Nanobody design against a Bacteroidota response regulatory domain-containing protein

Target, a response regulatory domain-containing protein from Bacteroidota (possibly one domain of it): MKEIKILIVENEVGYIETAFEYMNDLYYDNRLDFKIIAKSQDLPSNQNLENYDIIFLDISLAKSSELDGIGILRKINSDNILIKKLVILTGNHNIQEKLKENGLGVYPIVTKPIDFNDLLKVIG

Starting nanobody, numbered sequentially along the chain: DVQLQESGGGLVQAGGSLRLSCAASGSISDLLAVGWWRQAPGKEREFVARILGASKIKLADSVKGRFTISIDSAENTLALQMNRLKPEDTAVYYCFALQRYQYWGQGTQVTVSS

Folding the sequences together gives this model.
Amino acid sequence: MKEIKILIVENEVGYIETAFEYMNDLYYDNRLDFKIIAKSQDLPSNQNLENYDIIFLDISLAKSSELDGIGILRKINSDNILIKKLVILTGNHNIQEKLKENGLGVYPIVTKPIDFNDLLKVIG
Amino acid sequence: DVQLQESGGGLVQAGGSLRLSCAASGSISDLLAVGWWRQAPGKEREFVARILGASKIKLADSVKGRFTISIDSAENTLALQMNRLKPEDTAVYYCFALQRYQYWGQGTQVTVSS
């Protein structure tokens, strides 16, 4: 049985946890091994980040988070962390332009409010 | 969009029973999941019970043996039968549905007095 390791960086934990629990049970036979963190200071080590199959990153994190999503992307780039797949969660349709202005890459986007089908497509 | 409306909340003595209902604007059988969550004052919203794909039932450990979740297809309603109620069951109870998006009702207050 092949597990899919997923890290989700999102401050609205109850909302996102519900979506992933139902998706896991309905479509993945509980093969999703997902973890949700709300703050940048709870990120695993750089080496452990590279072990995830998918990272979902909300650009807008709580004020108590030391870095927001842009800050986390900058850290990933500056530390040369190899992420297999990074997907941005955002309510802002112009986020690709903002990322470009910050010298950051192009990423798949799931727009909020999250369409359940978009999660299924991104995970595969 | 799916619109959800709860009913059946109220005040009940410990050991008593209540039946919550949730009416949906579309056919409940077309939803991927339906369920109930609750939120007590000062606490996070917590899972109570759900049905996935009209048949797979899950209940929170704290309510197993006391609560029953069901769908009445003829009335197009989701029900939560709550028996042997305890003061710790006091909360606002929310109907939940999953299809394209996550949908929530307005909530209904359940108060269990000792």

All structures and effects described here are computed predictions, and none has been checked by experiment.

Design 1. L32→K + L52→F. In the starting binder, L32 in CDR1 rests on target F116, and L52 in CDR2 lies against target Y22, D25 and L26. The pair is predicted to bind far better and becomes the parent sequence. K32 now reaches target Y22 as well as F116, F52 sits on target E21 and Y22, and binder L98 gains contact with target Y15. Lysine's long chain may help by spanning two aromatic rings, but the mutations cannot be credited separately.

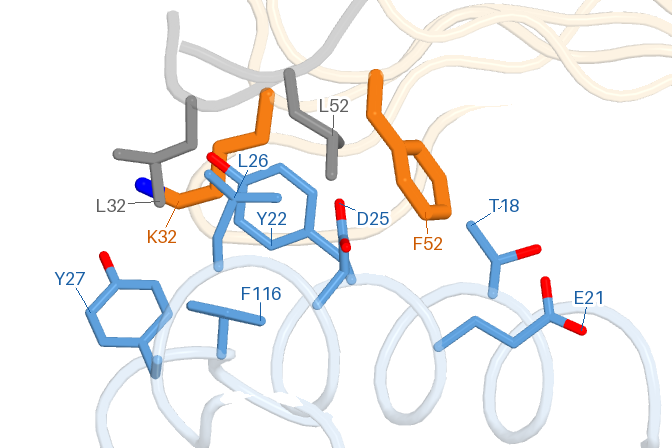
L52→F and L32→K near target E21, Y22 and F116, with old side chains gray, new ones orange and target residues blue. Each close-up shows one of several predicted models, with close polar atoms joined by dashes; the text follows the consensus of the predictions, so the two can differ.

Design 2. K32→M + F52→H + K58→N. Binder K32 lies across target Y22 and F116, F52 covers target E21 and Y22, and K58 in CDR2 forms a salt bridge with that same E21. The calculation strongly disfavors this set. It finds no reliable binding pose, so new contacts cannot be read. Removing two positive charges beside an acidic helix is a plausible cost.

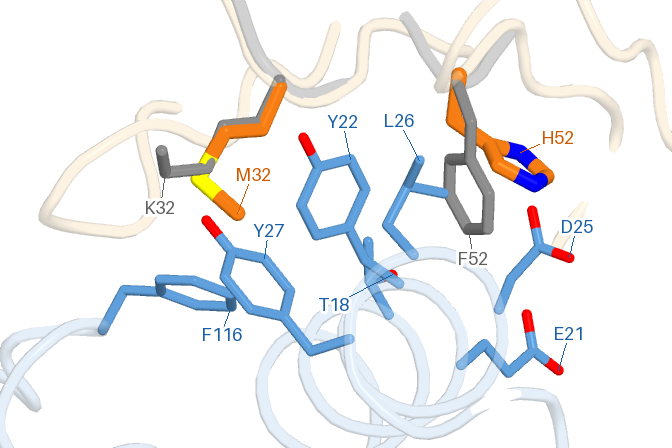
F52→H and K32→M overlaid on the parent pose, near target E21, Y22 and F116.

Design 3. R50→S + L98→R + Y101→F. Binder R50 in CDR2 only grazes target E21. In CDR3, L98 sits among target Y15, Y22 and F116, and Y101 lies along the target loop P113–D115. Predicted binding is much worse, and the nanobody cannot be placed with confidence. A charged arginine probably suits the aromatic patch poorly, although the other mutations may contribute.

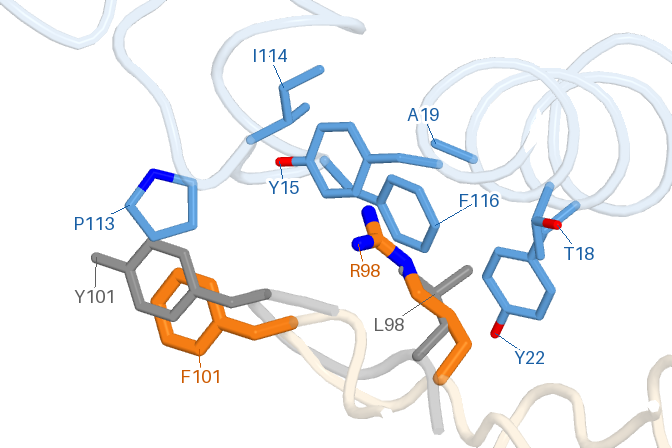
L98→R and Y101→F with target Y15, Y22, P113 and F116.

Design 4. K58→R + Q99→A + Q102→M. Binder K58 pairs with target E21, while in CDR3 Q99 brushes target F116 and Q102 leans on target Y15. This combination is predicted to bind better and is carried forward. R58 keeps the salt bridge, A99 stays marginal, and M102 touches both Y15 and T18 of the target. The binder's framework residues W37 and W104 also gain contact with target E17 and G14, respectively. Broader nonpolar coverage of the helix may explain the improvement.

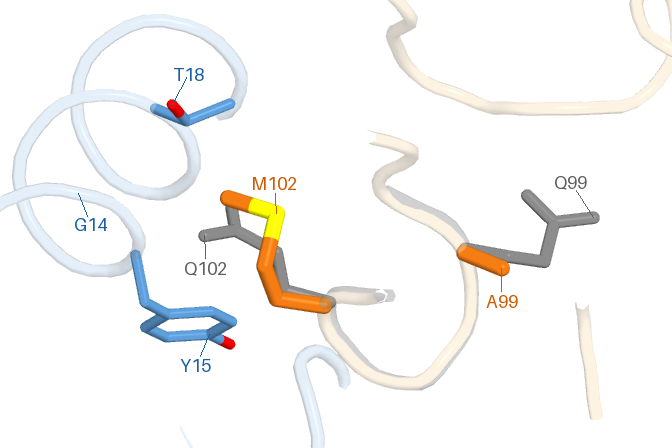
Q102→M and Q99→A, shown with target G14, Y15 and T18.

Design 5. L98→Q + R100→H. Binder L98 contacts target Y15, T18, Y22 and F116. Binder R100 forms a salt bridge with target D115, and its backbone hydrogen-bonds to that of target F116. The mutations are predicted to be very harmful, leaving no dependable pose. Glutamine brings a polar amide to a largely nonpolar site, and mostly neutral histidine is unlikely to maintain the salt bridge. Either could be responsible.

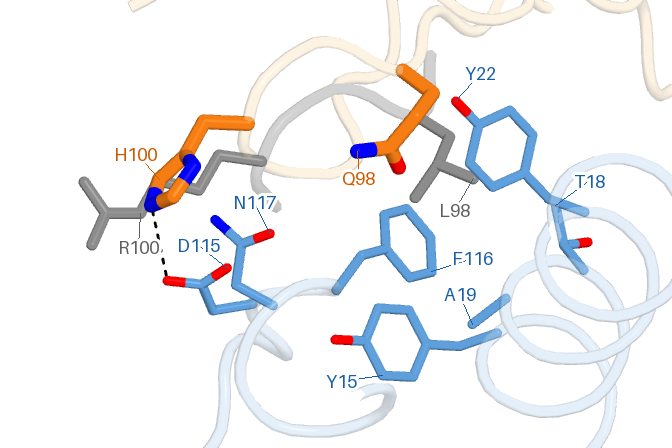
L98→Q and R100→H beside target Y22, D115 and F116.

Design 6. K32→F + F52→V + A99→F. In the parent sequence, K32 meets target Y22 and F116, F52 meets target E21 and Y22, and A99 hardly reaches target F116. The design is predicted to bind far worse. Each new side chain has the same partners as the old one, so the contacts do not explain the loss.

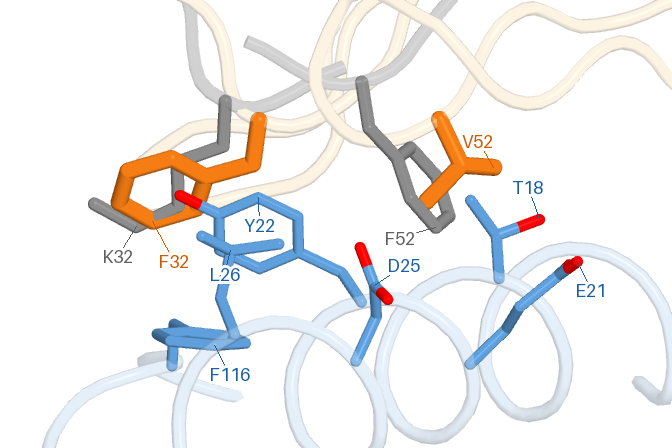
F52→V and K32→F with target E21, Y22 and F116.

Design 7. R58→G + L98→N + Y101→F. Binder R58 pairs with target E21, L98 occupies the target's aromatic patch, and Y101 rests on target P113, I114 and D115. This set is heavily disfavored by the calculation, and its placement is uncertain. Glycine cannot form the salt bridge, asparagine makes position 98 polar, and phenylalanine lacks tyrosine's hydroxyl. Any of these could weaken the modelled interface.

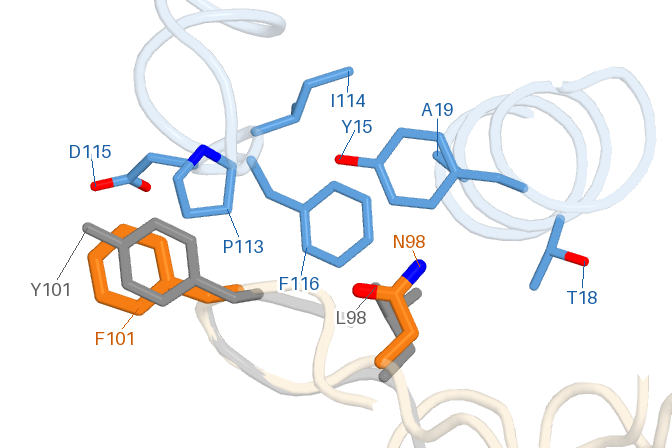
L98→N and Y101→F near target T18, P113, D115 and F116.

Design 8. R50→W + K56→Q + R100→K. These binder residues form salt bridges with target E21, D25 and D115, respectively. Predicted binding drops sharply, and no trustworthy pose emerges. Lysine preserves the charge at 100, so the loss of two positive charges from CDR2 is a likely cause. Tryptophan's bulk or lysine's shorter reach could also matter.

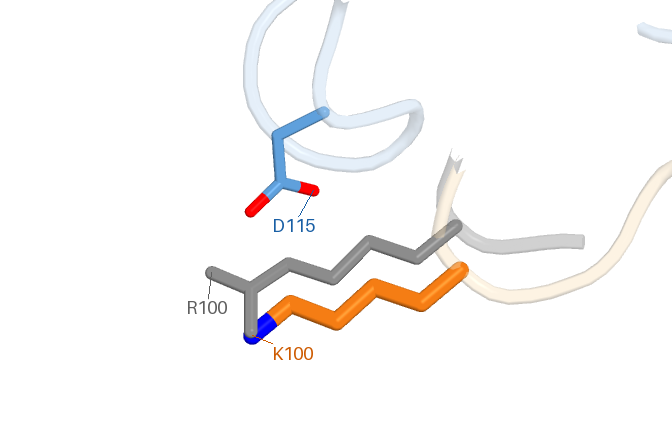
R100→K beside target D115.

Design 9. F52→G + L98→R + R100→F. Binder F52 and L98 both touch target Y22, with L98 also on target Y15, T18 and F116, while R100 engages target D115 and the F116 backbone. The result is predicted to bind much worse, with no well-defined complex. The mutations probably strip packing from the helix, push a charge into a nonpolar site and leave target D115 without its partner.

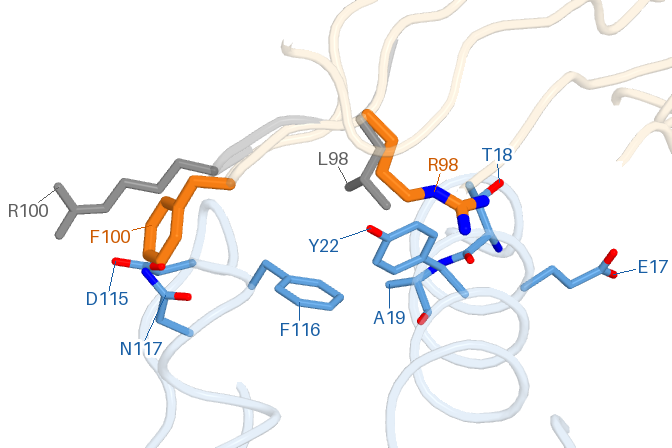
L98→R and R100→F overlaid on the parent pose, near target Y22, D115 and F116.

Design 10. F52→H + G53→I + Y101→R. Binder F52 lies on target E21 and Y22, its neighbor G53 skims that tyrosine, and Y101 covers the target's P113–D115 loop. The calculation disfavors the design. Binder H52 and S55 both gain hydrogen bonds to target D25, but I53 finds no steady partner and R101 retains only target P113. Binder R50 still touches target E21 but loses its salt bridge. The added hydrogen bonds apparently do not make up for these losses.

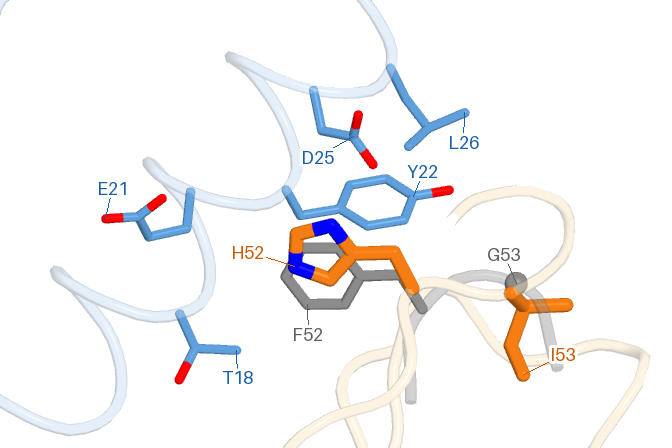
F52→H and G53→I with target E21, Y22 and D25.

Design 11. F52→L + F96→Q + M102→I. Binder F52 contacts target E21 and Y22, F96 in CDR3 presses on target T18, and M102 touches target Y15 and T18. Together the mutations are predicted to be helpful, and this becomes the parent sequence. L52 and I102 keep the same partners, while Q96 stays against target T18 and hydrogen-bonds to it and to the backbone of target G14. Binder R50 moves its salt bridge from target E21 to E17 and also hydrogen-bonds to T18, though binder L98 loses target Y15. The new polar network is a plausible source of the gain, but no mutation is isolated. Position 52, back at its starting leucine, evidently does not need a ring.

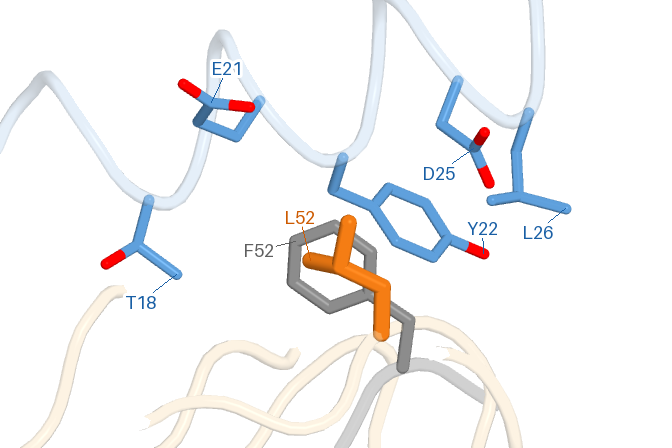
F52→L next to target E21, Y22 and D25.

Design 12. R50→L + G53→S + Y101→D. Binder R50 now bonds with target E17 and T18, G53 lies at the edge of target Y22, and Y101 rests on the target's P113–D115 loop. A large loss of binding is predicted, and the pose is unresolved. Leucine cannot make arginine's polar contacts, and aspartate at 101 may be repelled by target D115.

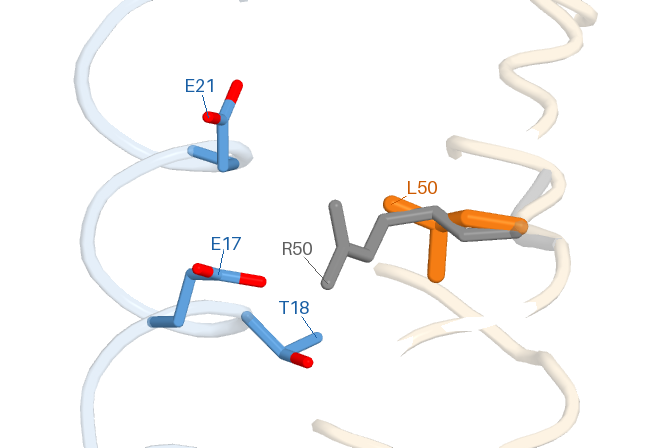
R50→L overlaid on the parent pose, with target E17, T18 and E21.

Design 13. G53→E + L98→M. Binder G53 makes only glancing contact with target Y22, whereas L98 nestles among target T18, A19, Y22 and F116. The pair is strongly disfavored by the calculation, and the nanobody shifts. M98 keeps target Y22 and F116 but trades T18 and A19 for L26, which binder E53 just reaches. Binder A33 and R50 gain target Y22, and R50 pairs with target D25, but K32 loses both aromatic partners and W37 loses target V13. Side-chain shape may matter at 98, or the new negative charge may displace CDR2 along the acidic helix.

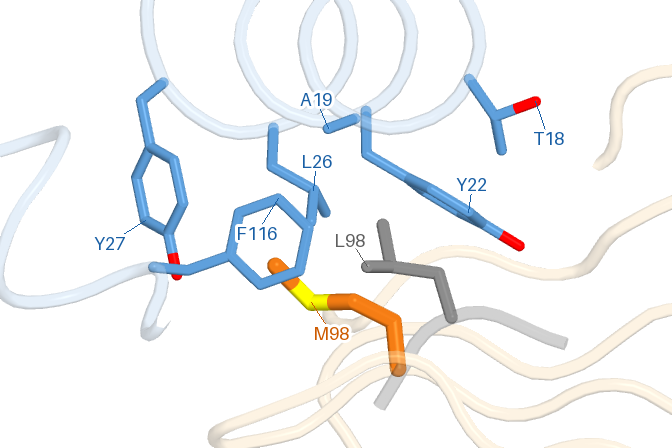
L98→M among target T18, A19, Y22, L26 and F116.

Design 14. L52→G + L98→I + R100→P. Binder L52 touches target E21 and Y22, L98 fills the site by target Y22 and F116, and R100 holds target D115 and the F116 backbone. The mutations are predicted to be severely harmful, with no credible pose. Proline lacks both a positive charge and a backbone NH, so it could disrupt either link to the target loop. Lost packing at 52 and altered branching at 98 may add to this.

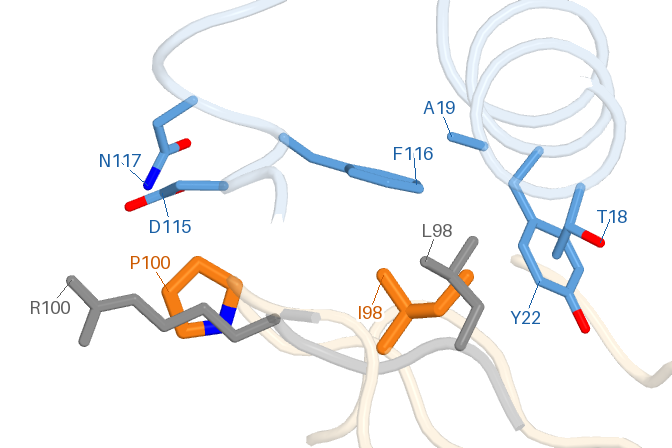
L98→I and R100→P near target Y22, D115 and F116.

Design 15. Y101→T + I102→L. Binder Y101 lies on target P113, I114 and D115, and I102 on target Y15 and T18. This design is predicted to bind far worse. L102 keeps the same partners, but T101 scarcely reaches the loop and binder L98 loses target F116. Binder R50 gains a salt bridge with target E21. The pattern suggests that threonine is too small to seat CDR3 against the loop, though an effect at 102 is not excluded.

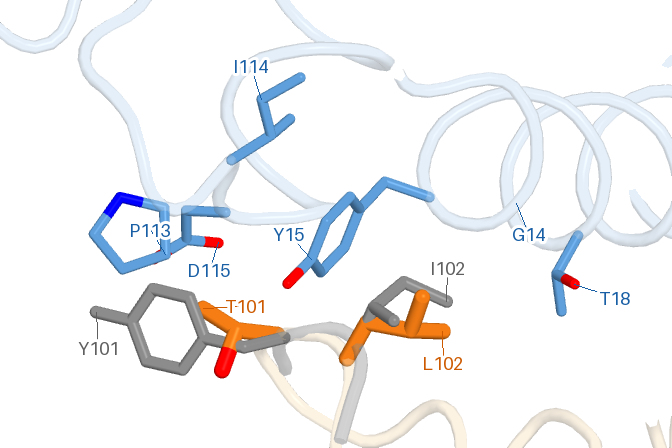
Y101→T and I102→L with target Y15, T18 and P113–D115.

Design 16. K56→R + A99→R. Binder K56 lies against target D25 and forms a salt bridge with it, while A99 only brushes target F116. Predicted binding is essentially unchanged, and the parent sequence is retained. R56 keeps the salt bridge, R99 remains peripheral, and binder R58 switches from target E21 to D25. Either basic residue seems acceptable at 56, and the extra charge at 99 finds no acidic partner.

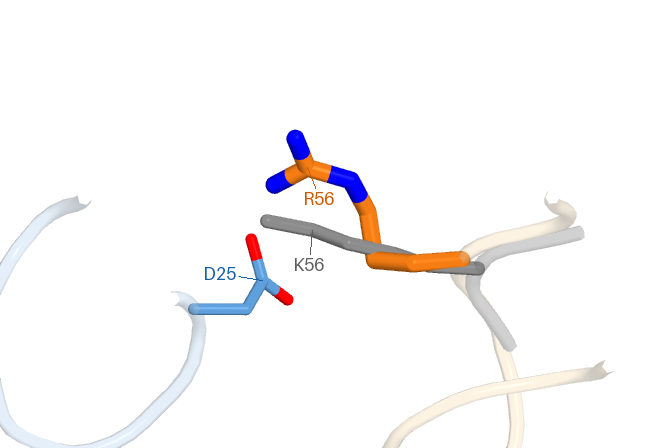
K56→R beside target D25.

The best overall is design 11, which is predicted to bind far better than the starting nanobody and has a confidently modelled interface. Its net mutations, accumulated through designs 1, 4 and 11, are L32→K + K58→R + F96→Q + Q99→A + Q102→I.

Final sequence: DVQLQESGGGLVQAGGSLRLSCAASGSISDLKAVGWWRQAPGKEREFVARILGASKIRLADSVKGRFTISIDSAENTLALQMNRLKPEDTAVYYCQALARYIYWGQGTQVTVSS

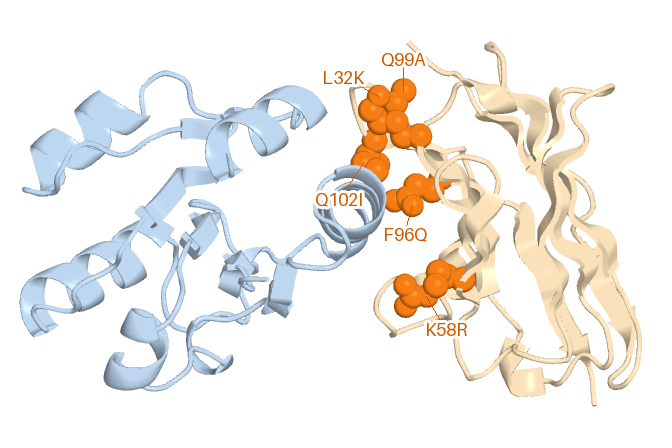
The whole final complex, with the target pale blue, the binder pale orange and side chains that differ from the start as orange spheres.

The predictions favor a binder that covers the target helix from V13 to D25 while holding the P113–F116 segment with CDR3. There they favor leucine at binder position 98 against target Y22 and F116, arginine at 100 for target D115 and the F116 backbone, and tyrosine at 101 along the loop. Every design replacing one of these is disfavored, even with conservative substitutions, although each also carries other mutations.

Along the helix, the predictions favor positive charges at binder positions 50, 58 and 56, facing target E17, E21 and D25, respectively. They also favor a combination of lysine at 32 across target Y22 and F116, leucine or phenylalanine at 52, a hydrogen-bonding glutamine at 96, and isoleucine or methionine at 102 against target Y15 and T18. The binder's W37 and W104 cover the start of the helix, while position 99 contributes little contact. The changes to avoid, as far as these combined mutations show, are removing positive charge from CDR2, shrinking 52 below leucine, replacing G53, making 98 polar and taking the ring from 101.